# Reshaping a nanobody interface against CutA

The target was the divalent-cation tolerance protein CutA from Gemmatimonadetes: MGSREPFRGGARGPAPAPGVCVVFVTGPDRDVLLALGRTLVEERLAACASVLGGVRSVFRWGAAVEEAEEALAILKTTRARLEELTVRIRALHSYDEPEVVAVPAAGGSASYLAWVAGAVADG

The starting binder was a 113-residue nanobody (VHH): QVQLQESGGGLVQPGGSLRLSCAASGTTLSRRWLGWYRQAPGKERELVASIFADGTTYYAESVEGRFTISRDNVKNTLYLQMNSLKPEDTAMYYCRDFYSGSWGQGTQVTVSS

In silico complex, binder last:
């Protein structure tokens, strides 16, 4: 290698599988979030949805600290689909501001991350 | 205060049909995320059908193709049309408004020869 190769930076290390994102959605119960998750997977906005019941949420709403029994959905998608996913969740949900938070995946199994990207690529 | 009242349950033979209604007062059902649940004796309550705020529908696999959820915004009523009923559909059926968390009191559906 005679010279520095700045043009090859895009091939270095595992390319994060096109910005895979993990998305957290809370809701009132497990069955509701399963229905939501199934709809999003069928529409190819998420690769998968995993739903956990038995969640106790504590939060401030207005002047009060409130508690609720809830469920949590964990979705996987890509950064490219995230805006559309968020818009779709808002359209399906009756709340003006649904609880939707996304974080980028720092890395992971390359084959799994590629599968996630492929599952939502047809949008 | 949101109040939901189910009706339309009854005894029906296998293969028969029923239409359940859920009338609402104290709220409007338009653009609400709503659902029908059922609970058979000794089992947990399960979601069988849902209509999302934008009108998109969801059905549990066990009822897909046989049940139809709909809402009438003029009558402020949610419906569940149940066709091709099977004995395993026997349960107490409840409607729910997911925004308020409110439940109805339930209506019994019994499918028996």
């Amino acid at each position: 290698m005679g010279s520095r190769e700045p043009f090859r930076g895009g091939a270095r290390g595992p390319a994060p599988a096109p910005g895979v994102c993990v998305v957290f959605v809370t809701g009132p119960d497990r069955d509701v979030l399963l229905a939501l998750g199934r709809t999003l997977v069928e529409e190819r906005l998420a690769a998968c949805a995993s739903v956990l019941g038995g969640v106790r949420s504590v939060f401030r709403w207005g002047a009060a600290v409130e508690e609720a029994e809830e469920a949590l959905a964990i979705l996987k998608t890509t950064r490219a689909r995230l805006e559309e996913l968020t818009v779709r969740i808002r359209a399906l949900h009756s709340y003006d501001e649904p609880e939707v938070v996304a974080v980028p995946a720092a890395g992971g199994s390359a084959s799994y991350l590629a599968w996630v990207a492929g599952a939502v690529a047809d949008g | 205060q949101v109040q939901l009242q189910e009706s339309g349950g009854g005894l029906v033979q296998p293969g028969g049909s029923l239409r359940l209604s859920c009338a609402a007062s104290g709220t409007t059902l338009s653009r609400r995320w709503l659902g029908w649940y059922r609970q058979a004796p000794g089992k947990e309550r399960e979601l069988v059908a849902s209509i999302f705020a934008d009108g998109t529908t969801y059905y549990a696999e066990s009822v897909e193709g046989r049940f139809t959820i709909s809402r009438d915004n003029v009558k402020n009523t949610l419906y569940l049309q149940m066709n091709s009923l099977k004995p395993e559909d026997t349960a107490m059926y409840y409607c729910r408004d997911f925004y308020s968390g409110s439940w109805g009191q339930g209506t019994q559906v019994t499918v028996s020869s």

The site on CutA comprised two helical stretches, D31 to E43 and R88 to L92, and their adjoining loops, P28 to D29 and H93 to Y95. Target residues V32, A35, L36 and L92 offered a hydrophobic patch, with charges nearby at D29, D31, R38 and R88. Numbering is sequential along each chain and follows no antibody scheme.

The structures and binding outcomes described here were all in silico predictions, with nothing measured.

In the starting complex, the binder's CDR2 lay against both helices, with F52 on the hydrophobic patch. W33 of CDR1 and F98 of CDR3 shared that patch, while Y99 of CDR3 rested against target S94 and Y95. Binder R96 formed a salt bridge with target D29, and framework residues Y37, E44 and L47 met target D29, R30 and D31, respectively. Each design was made from the running best, initially this nanobody, and compared with it.

## CDR2 and the target's R88

For D54M, binding was expected to fall sharply. Binder D54 had formed a salt bridge with target R88 and lain against target A91, sharing a main-chain hydrogen bond with it. Methionine retains the backbone groups but has no charge to offer arginine, so the missing ion pair was a plausible cause. The variant could not be placed reliably on the target, leaving its contacts unknown.

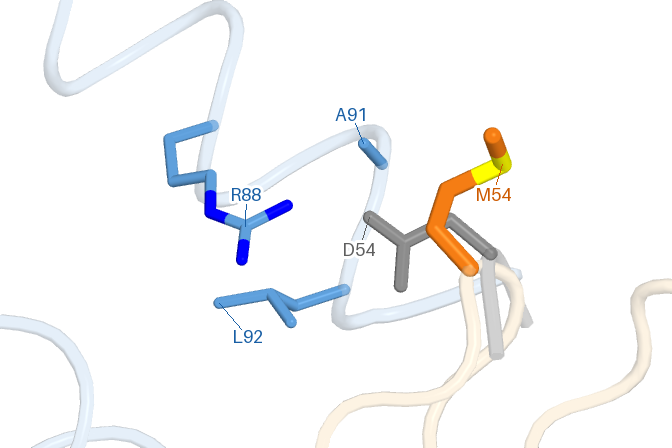
Binder substitution D54M, with the old side chain in gray, the new one in orange, and target R88, A91 and L92 in blue. Only one of the repeated predictions is pictured each time, with dashes for its possible hydrogen bonds; the description keeps to bonds found in a majority of the models.

The predicted consequence of F52S, D54E and Y99E for complex formation was a large loss. Binder F52 had covered target A35, L36 and L92, a surface that serine is too small and polar to bury. Glutamate preserved the charge at binder position 54 with a longer reach, and replaced an aromatic ring at 99. No dependable complex emerged, and the three effects could not be separated.

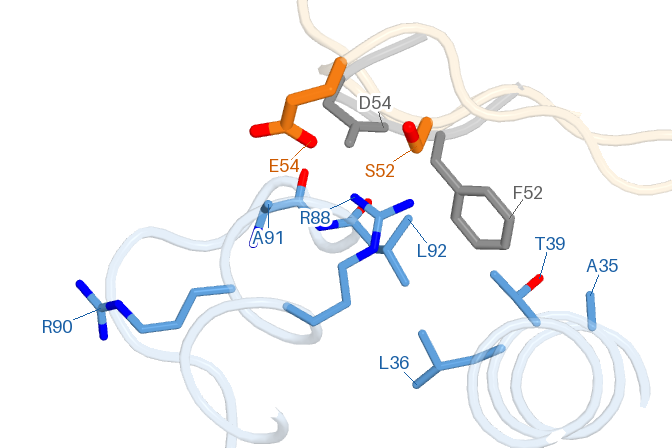
D54E and F52S overlaid on the earlier pose, near target A35, L36, R88 and L92.

## CDR1 and the hydrophobic patch

R31H, in CDR1, had an essentially neutral influence on modelled binding. Binder R31 had only grazed target S94, and the histidine made no persistent contact. The position seemed too peripheral to matter much, and the starting nanobody remained the running best.

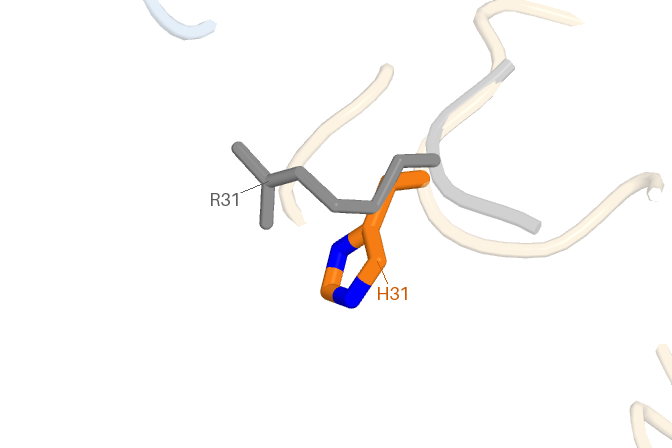
R31H in the binder, with no target residue close enough to be drawn.

W33T, F52H, D54L and F98L together yielded a much looser predicted binder. The rings of binder W33, F52 and F98 had collectively covered target V32, A35, L36, L92 and H93. This design shrank them or made them more polar while also removing the charge facing target R88. It had no well-defined binding mode and said little about any one position.

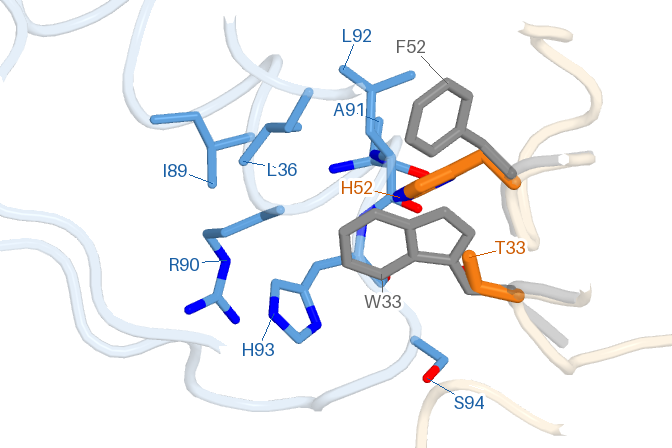
F52H and W33T superposed on the earlier pose, beside target L36, L92, H93 and S94.

With F52L, Y58I, F98Y and Y99R, computed affinity decreased steeply. Binder positions 52, 58 and 99 all gave up rings that had rested on the target, and 98 acquired a hydroxyl. Leucine and isoleucine are still hydrophobic, so shape may have mattered as well as hydrophobicity, but without a trustworthy structure that remained conjecture.

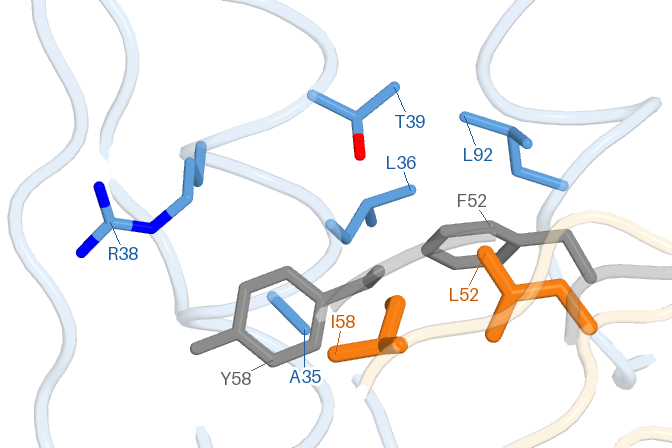
F52L and Y58I with target A35, L36, R38, T39 and L92.

For W33L, F52M and Y99P, binding was expected to drop a long way. Binder W33 and F52 had both touched target L36, and their replacements were nonpolar but smaller or more flexible. Proline removed the ring beside target S94 and Y95 and could also have constrained CDR3. Any of these might explain why no convincing complex formed.

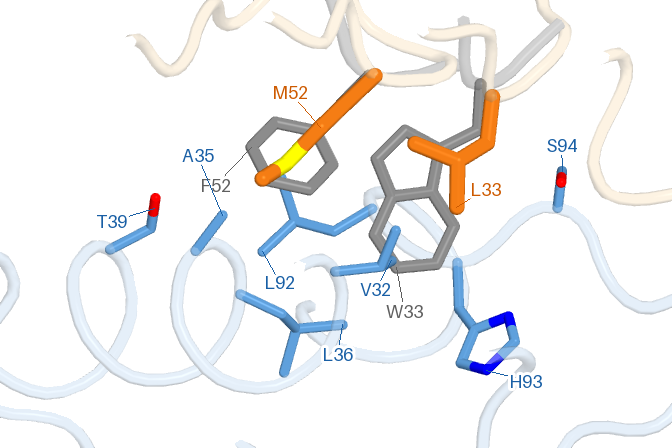
W33L and F52M near target V32, A35, L36, L92 and H93.

## CDR2 across the two helices

The computed effect of Y58E on complex formation was a loss. Binder Y58 had leaned on target A35 and R38. Glutamate might seem a natural partner for that arginine, but the variant's placement was too uncertain to show any pairing. A negative charge here was apparently not sufficient to make up for the ring.

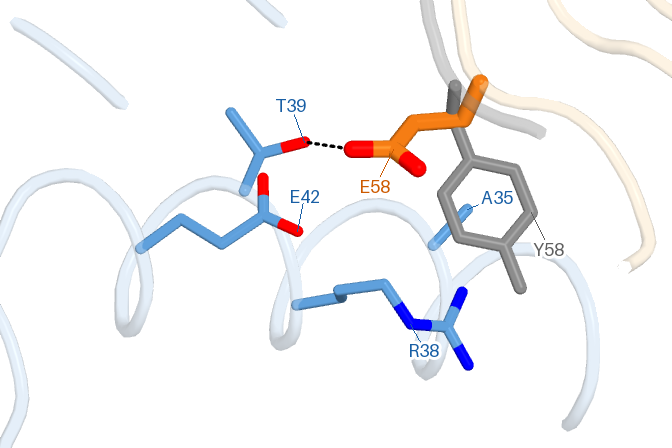
Y58E beside target A35, R38, T39 and E42.

D54S strongly disfavored predicted binding. Serine is small and can hydrogen bond, yet it cannot reproduce the salt bridge to target R88, and no reliable arrangement was found. Since two replacements as different as methionine and serine each failed alone, the carboxylate was probably what counted.

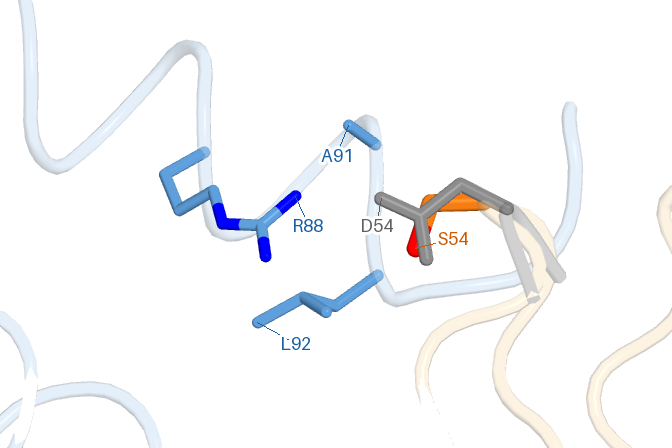
D54S with target R88, A91 and L92.

Applied together, F52Y, A53T and T56Y gave a far weaker binder in the prediction. Binder A53 had made a main-chain hydrogen bond with target L92, while binder T56 lay against that leucine and hydrogen bonded to target R88. All three substitutions added bulk around target L92, and Y52 brought a hydroxyl toward nonpolar surface. Crowding was a reasonable guess, though there was no dependable structure to check it against.

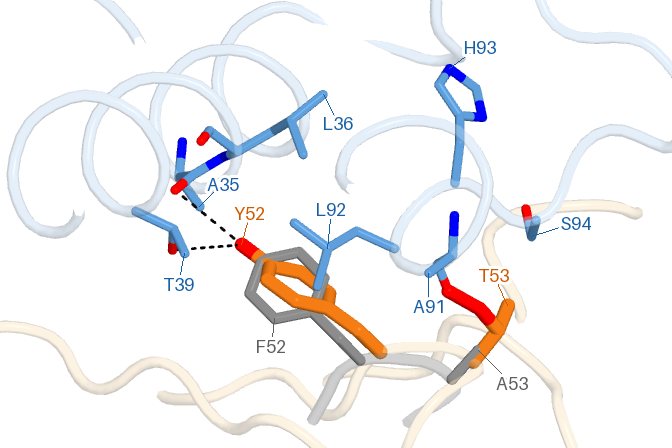
F52Y and A53T near target A35, L36, L92 and S94.

The predicted affinity of the R31Y, F52L, D54T and T56A variant decreased greatly. Neither binder 54 nor 56 retained the group that had engaged target R88, and the ring at binder 52 was gone too. The complex was poorly defined, as it had been when D54 alone was replaced. The starting nanobody was still the running best.

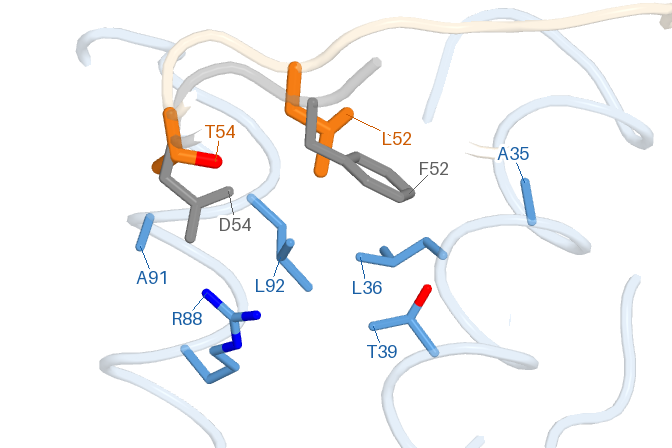
F52L and D54T with target A35, L36, R88, A91 and L92.

## The rim of the site

For A53K, Y58D, Y99N and G101M, binding was expected to rise. Where binder A53 had bonded to target L92 through its main chain, K53 hydrogen bonded to the backbone of target R90 and H93 and lay against A91. Lysine suits the end of a helix, where carbonyls are exposed. Binder D58 kept the contact with target A35 and formed a salt bridge with R38, despite the like charge of target E42 nearby.

In CDR3, N99 exchanged aromatic packing for a hydrogen bond to the backbone of target S94, and M101 reached target P28, where glycine had made no lasting contact. Binder Y37 switched its hydrogen bond from target D29 to D31, and binder L47 lost its own to D31. No single substitution could be credited, and the contrast with Y58E might have reflected either aspartate's shorter reach or the accompanying changes. All four were carried forward in the new running best.

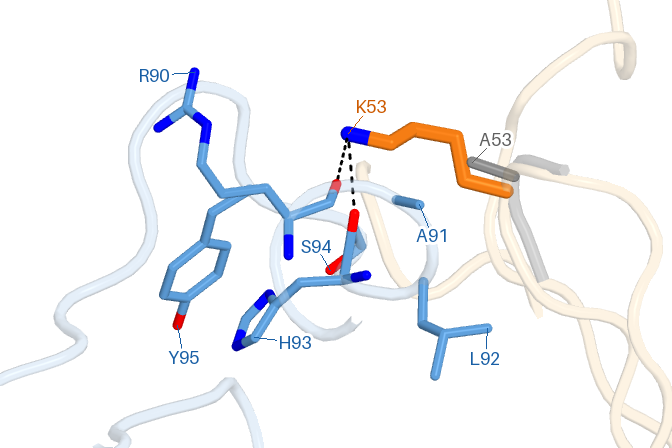
A53K alongside target R90, A91, L92, H93, S94 and Y95.

The modelled consequence of R31N, S50T and S100T was a gain in binding. Binder positions 31 and 100 had no persistent target contact before or after, and 50 only brushed target A35 in either form. Elsewhere, binder Y37 returned to target D29, binder L47 regained its backbone hydrogen bond to target D31 and met V32, and binder N99 lost its bond to target S94. These shifts did not clearly explain the gain. The design became the running best with all three substitutions.

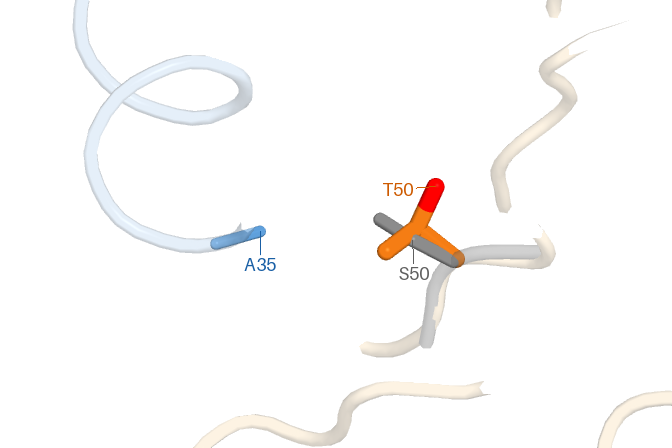
S50T next to target A35.

T50S, K53A and F98Y in combination disfavored computed binding. Binder A53 recovered its main-chain bond with target L92 but gave up the lysine's bonds to the backbone of R90 and H93, and binder W33 came away from target S94. Contacts at binder 50 and 98 were unchanged. That pointed toward the lysine without isolating it, and none of the three was kept.

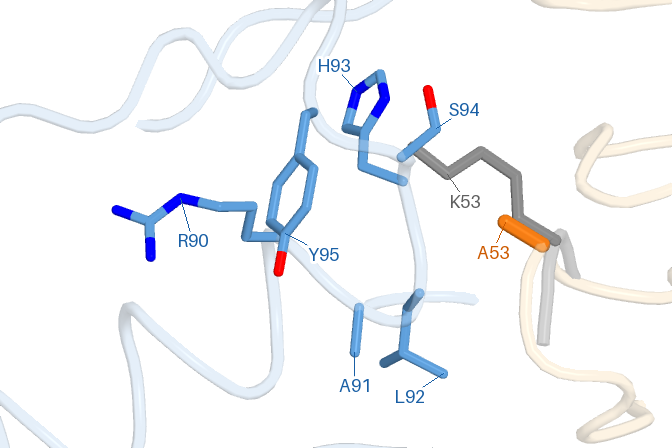
K53A beside the target segment from R90 to Y95.

## Around the target's V32 and L92

W33V yielded a much tighter predicted binder. The tryptophan had touched target V32, H93 and S94, whereas valine touched only S94. Meanwhile binder T50 settled onto target A35, and binder Y37 packed against and hydrogen bonded to target D31, although binder L47 lost its bond to D31 and its contact with V32.

Removing the bulky indole may have let the neighboring surface seat better. The earlier W33T and W33L had also reduced this side chain, but each came with other substitutions, including loss of F52, that could have masked a benefit. V33 was carried into the running best.

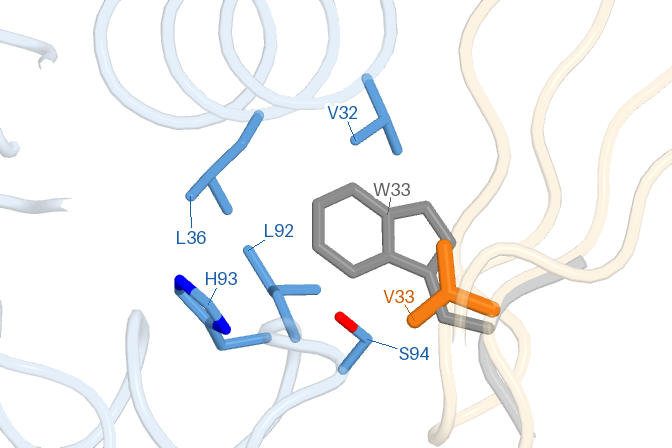
W33V with target V32, L36, L92, H93 and S94.

The F98L variant's computed affinity decreased. Leucine touched target D29 and V32, just as phenylalanine had in the running best. However, binder Y37 lost its hold on target D31 and binder T50 its packing on target A35, while binder L47 regained target V32. The ring may therefore have supported the seating of the wider interface, and F98 was retained.

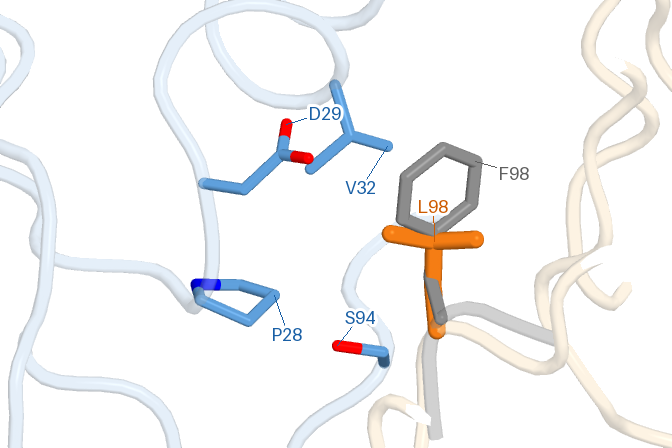
F98L near target P28, D29, V32 and S94.

For V33H, T56W and M101E, binding was expected to fall markedly. Binder T56 had fitted against target L92 while bonding to R88, a role ill suited to bulky tryptophan. Binder M101 had lain on target P28 and D29, where glutamate risked repulsion, and histidine restored bulk at binder 33. With no credible complex to inspect, each remained only a possible cause, and the design was dropped.

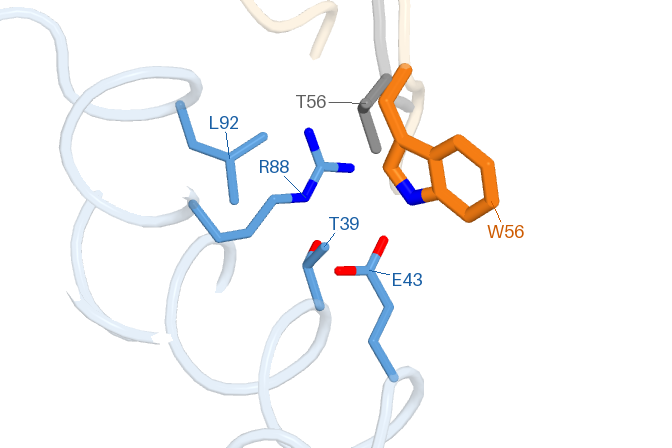
T56W among target T39, E43, R88 and L92.

The predicted result of F52P, D58Y and F98Y was a large loss of binding. Proline removed the ring covering target A35, L36 and L92 and might have distorted CDR2. Tyrosine at binder 58 gave up the salt bridge to target R38, and at 98 it added a hydroxyl to the ring beside target V32. The variant found no reliable placement, so the causes stayed unresolved and the running best stood.

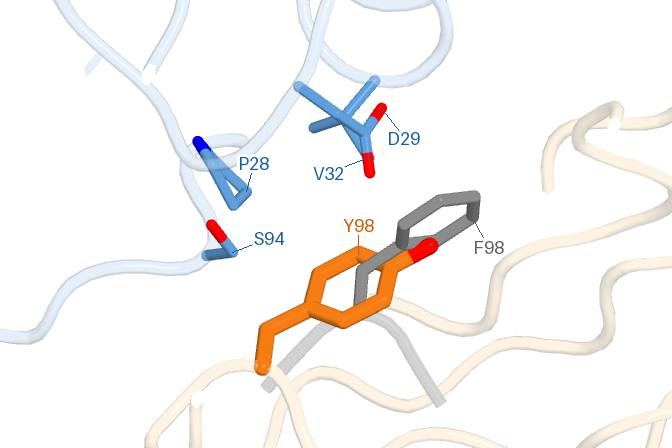
F98Y with target P28, D29, V32 and S94.

## The whole interface

The best design overall carried R31N, W33V, S50T, A53K, Y58D, Y99N, S100T and G101M, and was predicted to bind far better than the starting nanobody, through a confidently modelled interface.

Its sequence was: QVQLQESGGGLVQPGGSLRLSCAASGTTLSNRVLGWYRQAPGKERELVATIFKDGTTDYAESVEGRFTISRDNVKNTLYLQMNSLKPEDTAMYYCRDFNTMSWGQGTQVTVSS

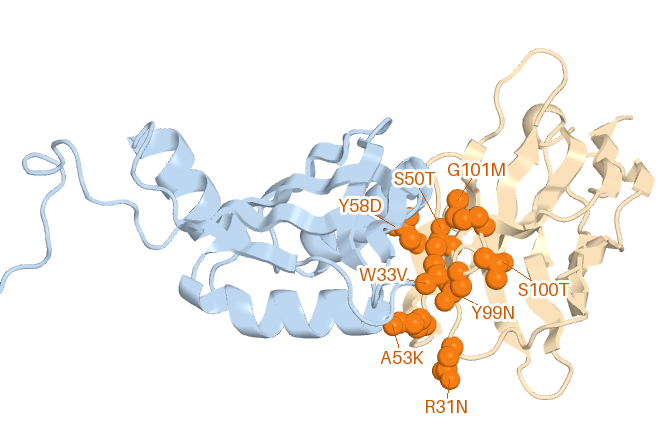
The whole final complex, with the target in pale blue, the binder in pale orange, and side chains that differ from the start as orange spheres.

The predictions favored a binder built around CDR2, with phenylalanine at 52 over target A35, L36 and L92, aspartate at 54 paired with target R88, and a compact threonine at 56 bonding to the same arginine. The case for D54 rested on single substitutions, whereas F52 and T56 were only ever changed alongside other residues. Single substitutions also favored valine over tryptophan at binder 33, and phenylalanine over leucine at binder 98, against target D29 and V32.

Around that core, the favored design offered lysine at 53 to the backbone of target R90 and H93, aspartate at 58 to target R38, asparagine at 99 to target S94, and methionine at 101 to target P28 and D29, a set supported as a group. Binder T50 rested on target A35. Binder Y37 and L47 met target D31, and binder R96 paired with target D29, though these three were never varied.

The predictions argued against removing the charge at binder 54 or trading the ring at 98 for leucine and, less directly, against replacing F52 or putting a large aromatic at 56. They also cautioned against judging a side chain by how much of the target it touched, since at binder 33 the smaller residue gave much better predicted binding.